The starting design is an antibody Fv directed at a thioesterase from a Chloroflexota bacterium. All structures and binding outcomes here are computed predictions, not laboratory measurements.

Target sequence: MSVEVGMQTSWQKQVDAEMTADRWGNKGVMVLATPTLVGLLEGTAVRAIADHLEPGWATVGTHIDLRHLKATPVGDTLTLMAEVTAVDGRRVTFHVKAEDSTGVAGEGTHERVVIELARFLQRVGPTG

Starting design: VH: EVQLVQSGAEVKKPGESLKISCKGSGYTFTFYRMHWVRQAPGQRLEWMGSINTTTGTPAYNQKFKDRFVFSLDTSVSTAYLQISSLKAEDTAVYYCARDERGAMAYWGQGTTVTVSS VL: DIQMTQSPSSVSASVGDRVTITCSASQGEFNLLNWYQQKPGKAPKLLIYHASSLESGVPSRFSGSGSGTDFTLTISSLQPEDFATYYCQYQEGIPFTFGGGTKLEIK

Predicted starting complex, target first:
Amino acid sequence: MSVEVGMQTSWQKQVDAEMTADRWGNKGVMVLATPTLVGLLEGTAVRAIADHLEPGWATVGTHIDLRHLKATPVGDTLTLMAEVTAVDGRRVTFHVKAEDSTGVAGEGTHERVVIELARFLQRVGPTG
Amino acid sequence: EVQLVQSGAEVKKPGESLKISCKGSGYTFTFYRMHWVRQAPGQRLEWMGSINTTTGTPAYNQKFKDRFVFSLDTSVSTAYLQISSLKAEDTAVYYCARDERGAMAYWGQGTTVTVSS
Amino acid sequence: DIQMTQSPSSVSASVGDRVTITCSASQGEFNLLNWYQQKPGKAPKLLIYHASSLESGVPSRFSGSGSGTDFTLTISSLQPEDFATYYCQYQEGIPFTFGGGTKLEIK
Repeated sequence: MSVEVGMQTSWQKQVDAEMTADRWGNKGVMVLATPTLVGLLEGTAVRAIADHLEPGWATVGTHIDLRHLKATPVGDTLTLMAEVTAVDGRRVTFHVKAEDSTGVAGEGTHERVVIELARFLQRVGPTG
Repeated sequence: EVQLVQSGAEVKKPGESLKISCKGSGYTFTFYRMHWVRQAPGQRLEWMGSINTTTGTPAYNQKFKDRFVFSLDTSVSTAYLQISSLKAEDTAVYYCARDERGAMAYWGQGTTVTVSS
Repeated sequence: DIQMTQSPSSVSASVGDRVTITCSASQGEFNLLNWYQQKPGKAPKLLIYHASSLESGVPSRFSGSGSGTDFTLTISSLQPEDFATYYCQYQEGIPFTFGGGTKLEIK
């Protein structure tokens, strides 16, 4: 497996009503929810290195430190970005960022661990 | 080392056009939004707008939406500010600045533009 | 548009003095208030971001405080190299307005 510093990806997602704080129990707050943004940025980090993992290997998240810097309304488009900034054995560190039409909406760091999926699931599974 | 290097000073006449460049180095150019900031002689800093360097999509201060165009050439890690139909009041120093976490952490050296008849 | 009121417009002080500069925004929720120092003929330099976070390499005599719409930059013990103009800037909604500046002169 050849996960290296500088691996990166970006993609776009339009904010819809399912992505809002309202859907997280904060009734009537029709802007992008912080937990949704966290999930989108975690997924972006996964995308950034997916093609550099062998079949049967994956990553699991272990840390996220994110500032959600502004409210993004329904209908605006996010640019979601992740870049590998460090690799220490099987631990991979990312810089993650989201921008909307007016500027930076969120930015932070994320850590993931490369795992062999079958062995990992056997170790954590209730039947093992 | 992060560096932003701008094109040199310009002396122009009213009605002409110009294009200021801002070349970024020492970082992944397309990961960081680029701002443009103007400072007329003796005046405060004035935010003109910014550009998403991943998509090329600008966000303008409404004051500057008419004659000012932001653009990119990502193959050479460069942002551009184009000003058309120059007026005497466009005389200023123009800065590019790289965004980091909602702040302008790195600045170009500035490009002095003088518009005089 | 967010209006930024910065005061004083100028201040004259002695080396060793404590200097306080204030900045008020007409609206804002998220403390995205940044402070910049600009010396004559030079580009601005970021000092404080997000109201109170000290930028790397900035001396600890600089500090920022405040929340919502009212913010303060403090220099705890003024040094000769602190002669400059200081700007606040709120970066929550466009346009990202700068304050009018505070010119600090050392006696």

Numbering runs sequentially along each chain, not by an antibody scheme. The heavy-chain loops lie across the target's strands. Heavy-chain Phe31 rests on a patch around target Met81, while heavy-chain Thr28, Tyr32 and Asn52 hydrogen-bond to target Glu83, His95 and Thr79, respectively. Heavy-chain Arg33 pairs with target Glu99, and heavy-chain Asp99 and Arg101 lie beside target Glu107. Light-chain Phe30, Leu32 and Ile94 meet the target's loops at Lys70, Leu69 and Thr102. Each variant is compared with the best design so far, called the reference.

## Variant 1: heavy-chain 101

This variant changes heavy-chain arginine 101 to tyrosine in CDR-H3, where arginine lies against target Glu107 and makes a backbone hydrogen bond to it. Applied to the starting design, the change strongly favors predicted binding.

Tyrosine keeps those contacts and also reaches target Arg67 and Gly108, although light-chain Phe30 leaves target Lys70. A broad, neutral side chain probably suits this patch of mixed charges. The variant becomes the reference.

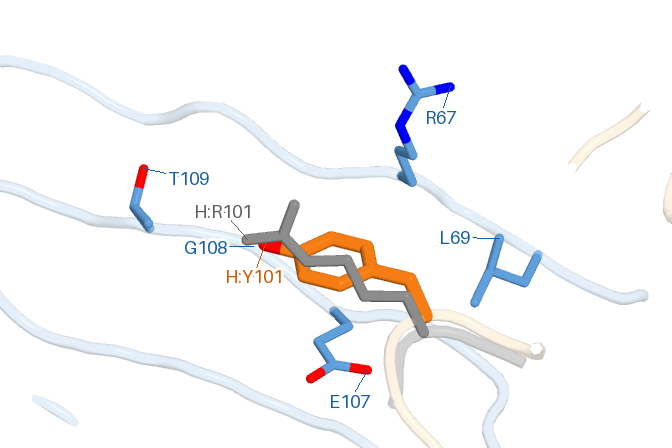
Heavy-chain arginine 101 (old, gray) to tyrosine (new, orange), with target Arg67, Glu107 and Gly108 in blue. Only one of the repeated predictions is pictured each time, with dashes for its possible hydrogen bonds; the text goes by what most predictions agree on, which may be fewer bonds.

## Variant 2: heavy-chain 31 and 54

The changes are heavy-chain phenylalanine 31 to leucine in CDR-H1 and heavy-chain threonine 54 to leucine in CDR-H2. The phenylalanine covers target Met81, Ala82 and Glu83, and the threonine touches target Thr79. With both changes, the predicted interaction is severely undermined.

No reliable bound arrangement emerges, and this result alone cannot divide the blame.

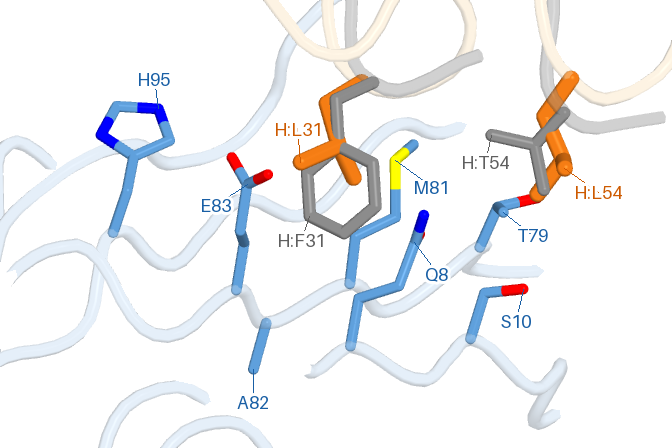
Leucine replacing heavy-chain Phe31 and Thr54, with target Thr79, Met81 and Glu83.

## Variant 3: heavy-chain 33 and light-chain 32

Heavy-chain arginine 33 to tryptophan in CDR-H1 accompanies light-chain leucine 32 to methionine in CDR-L1. The arginine forms a salt bridge with target Glu99 and touches Gly103 and Val104, while the leucine meets target Leu69. Against the target, the pair makes for a much worse predicted binder.

Its placement is uncertain. Tryptophan cannot form the salt bridge, a plausible cause, but methionine may contribute.

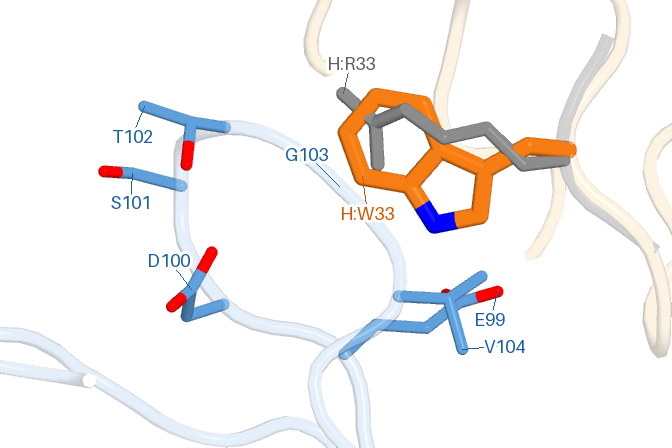
Heavy-chain arginine 33 to tryptophan, with target Glu99 through Val104.

## Variant 4: light-chain 94

The change is light-chain isoleucine 94 to arginine in CDR-L3, where isoleucine rests against target Thr102. It is predicted to make the Fv bind far less well.

There is no dependable structure to inspect. A long, charged side chain may fit poorly where a compact nonpolar one meets this loop.

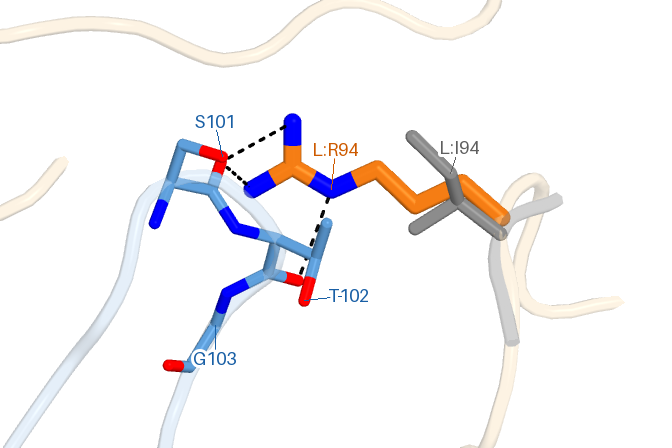
Light-chain isoleucine 94 to arginine, with target Ser101, Thr102 and Gly103.

## Variant 5: heavy-chain 31

Heavy-chain phenylalanine 31 to leucine now comes alone. Besides covering target Met81 through Glu83, the original residue makes a backbone hydrogen bond to target Lys97. In predicted binding, this variant is badly impaired.

The Fv cannot be placed reliably, perhaps because leucine lacks the ring's flat packing surface. This change suffices for a loss like that in variant 2, leaving the effect of heavy-chain Leu54 unknown.

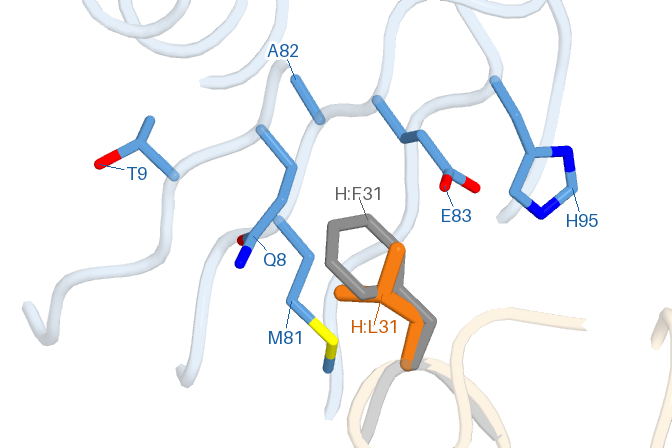
Heavy-chain phenylalanine 31 to leucine, with target Met81, Ala82, Glu83 and His95.

## Variant 6: heavy-chain 101

Changing heavy-chain tyrosine 101 to lysine replaces the residue that spans target Arg67, Glu107 and Gly108. The sequence containing lysine is expected to bind much more loosely.

Like the original arginine, lysine meets only target Glu107, keeping the backbone hydrogen bond. A positive charge near that glutamate apparently cannot replace tyrosine's fit, and target Arg67 may repel it.

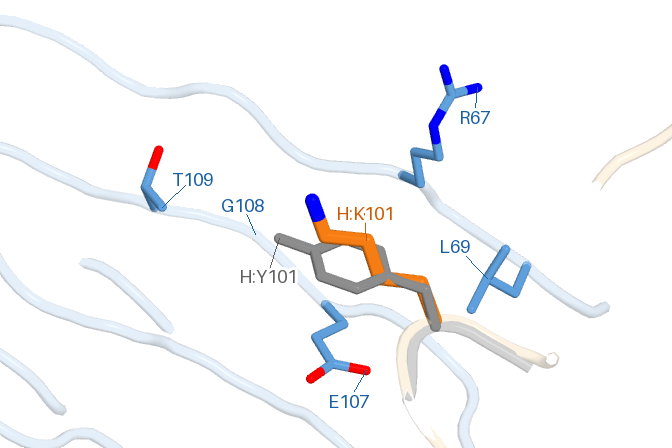
Heavy-chain tyrosine 101 to lysine, with target Arg67, Glu107 and Gly108.

## Variant 7: heavy-chain 101

Heavy-chain tyrosine 101 to asparagine puts a small, neutral amide in place of the ring on that same patch. Applied to the reference, it disfavors predicted binding, though less than lysine does.

Asparagine holds target Glu107 but not Arg67 or Gly108, and heavy-chain Ala59 loses a contact with target Thr102. The side chain is probably too short to span the patch.

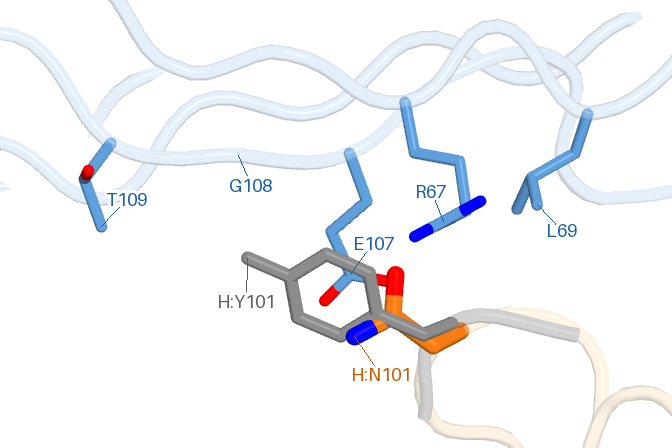
Heavy-chain tyrosine 101 to asparagine, with target Arg67, Glu107 and Gly108.

## Variant 8: heavy-chain 59

This variant changes heavy-chain alanine 59 to tyrosine in CDR-H2, where alanine sits against target Thr102. Owing to the change, the modelled interaction is greatly undermined.

No trustworthy complex results. With light-chain Ile94 meeting the same threonine, there may be no room for a ring.

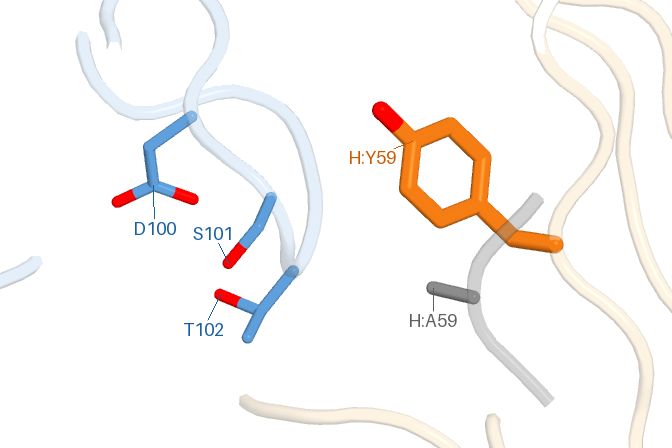
Heavy-chain alanine 59 to tyrosine, with target Asp100, Ser101 and Thr102.

## Variant 9: heavy-chain 33 and light-chain 32

Heavy-chain arginine 33 to phenylalanine and light-chain leucine 32 to isoleucine replace the partners of target Glu99 and Leu69. Together they make for a far worse predicted binder.

The binding geometry is unresolved. As in variant 3, the missing salt bridge is a likely cause, but neither variant separates it from the light-chain change.

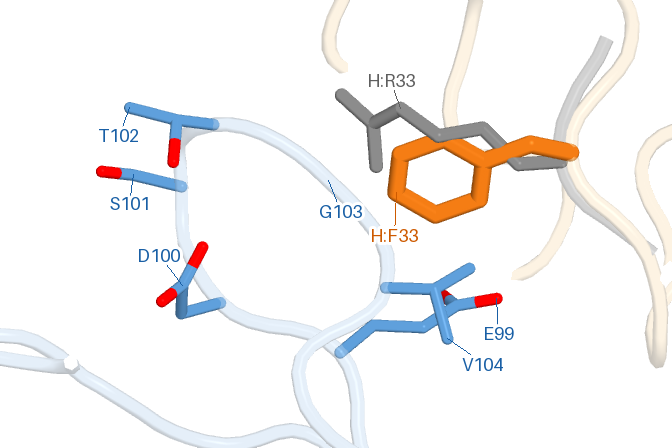
Heavy-chain arginine 33 to phenylalanine, with target Glu99, Gly103 and Val104.

## Variant 10: heavy-chain 32 and light-chain 50

Heavy-chain tyrosine 32 to glutamine in CDR-H1 comes with light-chain histidine 50 to aspartate in CDR-L2. The tyrosine lies against target His95 and hydrogen-bonds to it, while the histidine only grazes target Arg67 and Leu69. The pair is computed to make the Fv bind much worse.

The new contacts cannot be read with confidence. Losing the ring beside target His95 may matter, as may the added charge.

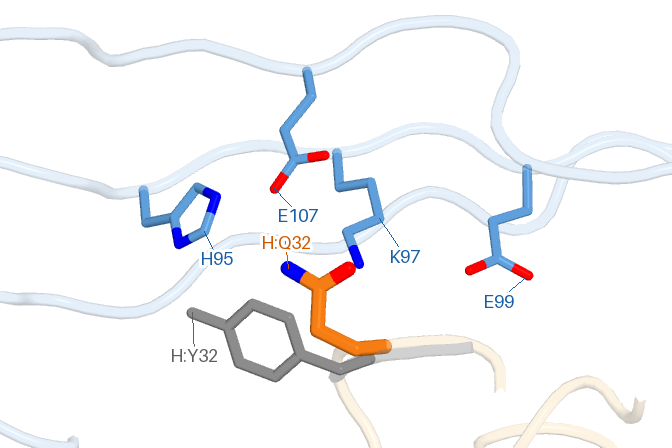
Heavy-chain tyrosine 32 to glutamine, overlaid on the reference pose, with target His95 and Lys97.

## Variant 11: heavy-chain 101

Heavy-chain tyrosine 101 to phenylalanine removes only the hydroxyl from the residue covering target Arg67, Glu107 and Gly108. In terms of predicted binding, the variant is impaired.

Phenylalanine keeps the same local contacts, so these do not explain the loss, though heavy-chain Ala59 again leaves target Thr102. The hydroxyl may suit the charged surroundings better than a bare ring does.

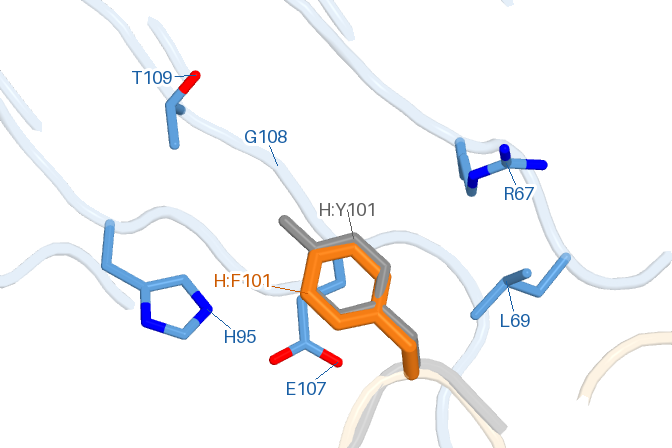
Heavy-chain tyrosine 101 to phenylalanine, with target Arg67, Glu107 and Gly108.

## Variant 12: light-chain 50

Light-chain histidine 50 to tyrosine enlarges a side chain that just brushes target Arg67 and Leu69. This sequence is predicted to bind more loosely.

Tyrosine settles against both residues, but heavy-chain Ala59 parts from target Thr102. The extra bulk may shift the Fv, trading fit elsewhere for local contact.

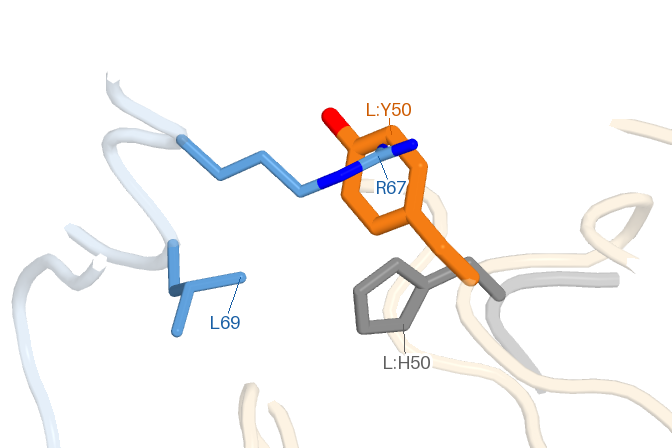
Light-chain histidine 50 to tyrosine, with target Arg67 and Leu69.

## Variant 13: heavy-chain 31 and light-chain 50

Heavy-chain phenylalanine 31 to aspartate replaces the ring over target Met81 through Glu83, while light-chain histidine 50 to tyrosine returns beside target Arg67 and Leu69. Applied to the reference, the pair strongly disfavors predicted binding.

No convincing placement is found. The loss exceeds that from the light-chain change alone, suggesting that aspartate gives up packing and may be repelled by target Glu83.

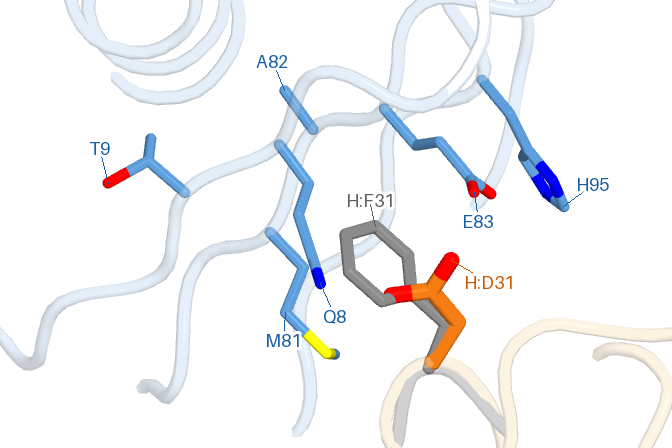
Heavy-chain phenylalanine 31 to aspartate, overlaid on the reference pose, with target Met81, Ala82 and Glu83.

## Variant 14: heavy-chain 101

Heavy-chain tyrosine 101 to glutamate puts an acid where the tyrosine meets target Arg67, Glu107 and Gly108. With this change, the computed interaction is severely undermined.

Glutamate keeps only the packing and backbone hydrogen bond with target Glu107, a likely source of repulsion. Light-chain His50 gains contact with target Arg67 without making up the difference. Neither charge appears to suit heavy-chain position 101.

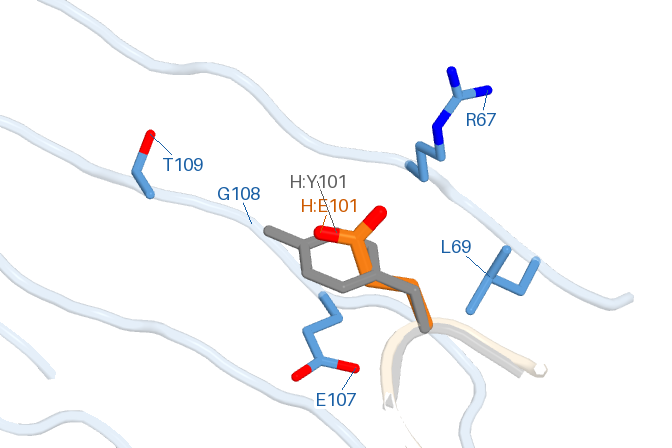
Heavy-chain tyrosine 101 to glutamate, with target Arg67, Glu107 and Gly108.

## Variant 15: heavy-chain 54 and 55

The changes are heavy-chain threonine 54 to valine and threonine 55 to histidine in CDR-H2, where both threonines touch target Thr79. Against the target, they make for a better predicted binder.

Valine lies against target Met81 and histidine against Thr79, while heavy-chain Asn52 loses its hydrogen bond to target Thr79. Nonpolar contact with the methionine may help, but neither change is tested alone. Both are carried forward.

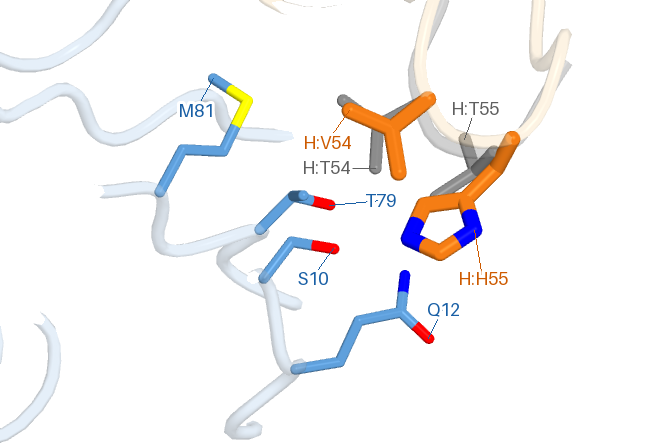
Heavy-chain threonine 54 to valine and threonine 55 to histidine, with target Thr79 and Met81.

## The resulting design

Variant 15 is the best overall, carrying heavy-chain Val54, His55 and Tyr101 with the light chain unchanged. It is predicted to bind far better than the start, with moderate confidence in the modelled interface.

Final design: VH: EVQLVQSGAEVKKPGESLKISCKGSGYTFTFYRMHWVRQAPGQRLEWMGSINTVHGTPAYNQKFKDRFVFSLDTSVSTAYLQISSLKAEDTAVYYCARDEYGAMAYWGQGTTVTVSS VL: DIQMTQSPSSVSASVGDRVTITCSASQGEFNLLNWYQQKPGKAPKLLIYHASSLESGVPSRFSGSGSGTDFTLTISSLQPEDFATYYCQYQEGIPFTFGGGTKLEIK

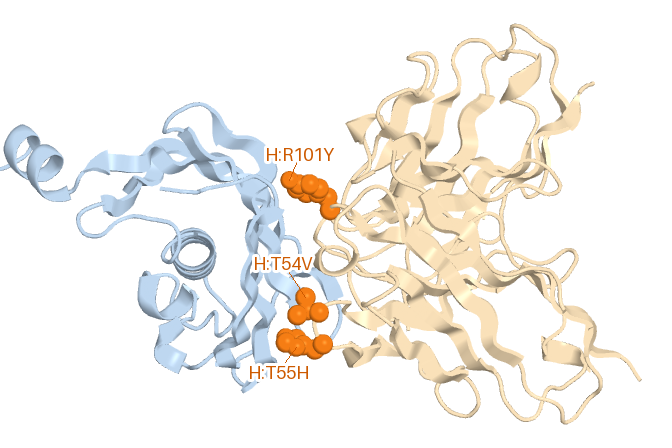
The final complex, with the target pale blue, the binder pale orange and side chains that differ from the start as orange spheres.

The predictions favor aromatic anchors on the target's strands. Heavy-chain position 31 does best with phenylalanine over target Met81 through Glu83, and position 101 with tyrosine across target Arg67, Glu107 and Gly108. Heavy-chain Val54 and His55 are favored as a pair beside target Met81 and Thr79. At target Thr102, the preference is for small heavy-chain Ala59 and nonpolar light-chain Ile94.

The predictions also support keeping the salt bridge from heavy-chain Arg33 to target Glu99, along with heavy-chain Tyr32 and light-chain Leu32, though that evidence comes only from paired changes. They argue against removing the ring at heavy-chain 31, placing charge at heavy-chain 101 or arginine at light-chain 94, and adding tyrosine's bulk at heavy-chain 59 or light-chain 50.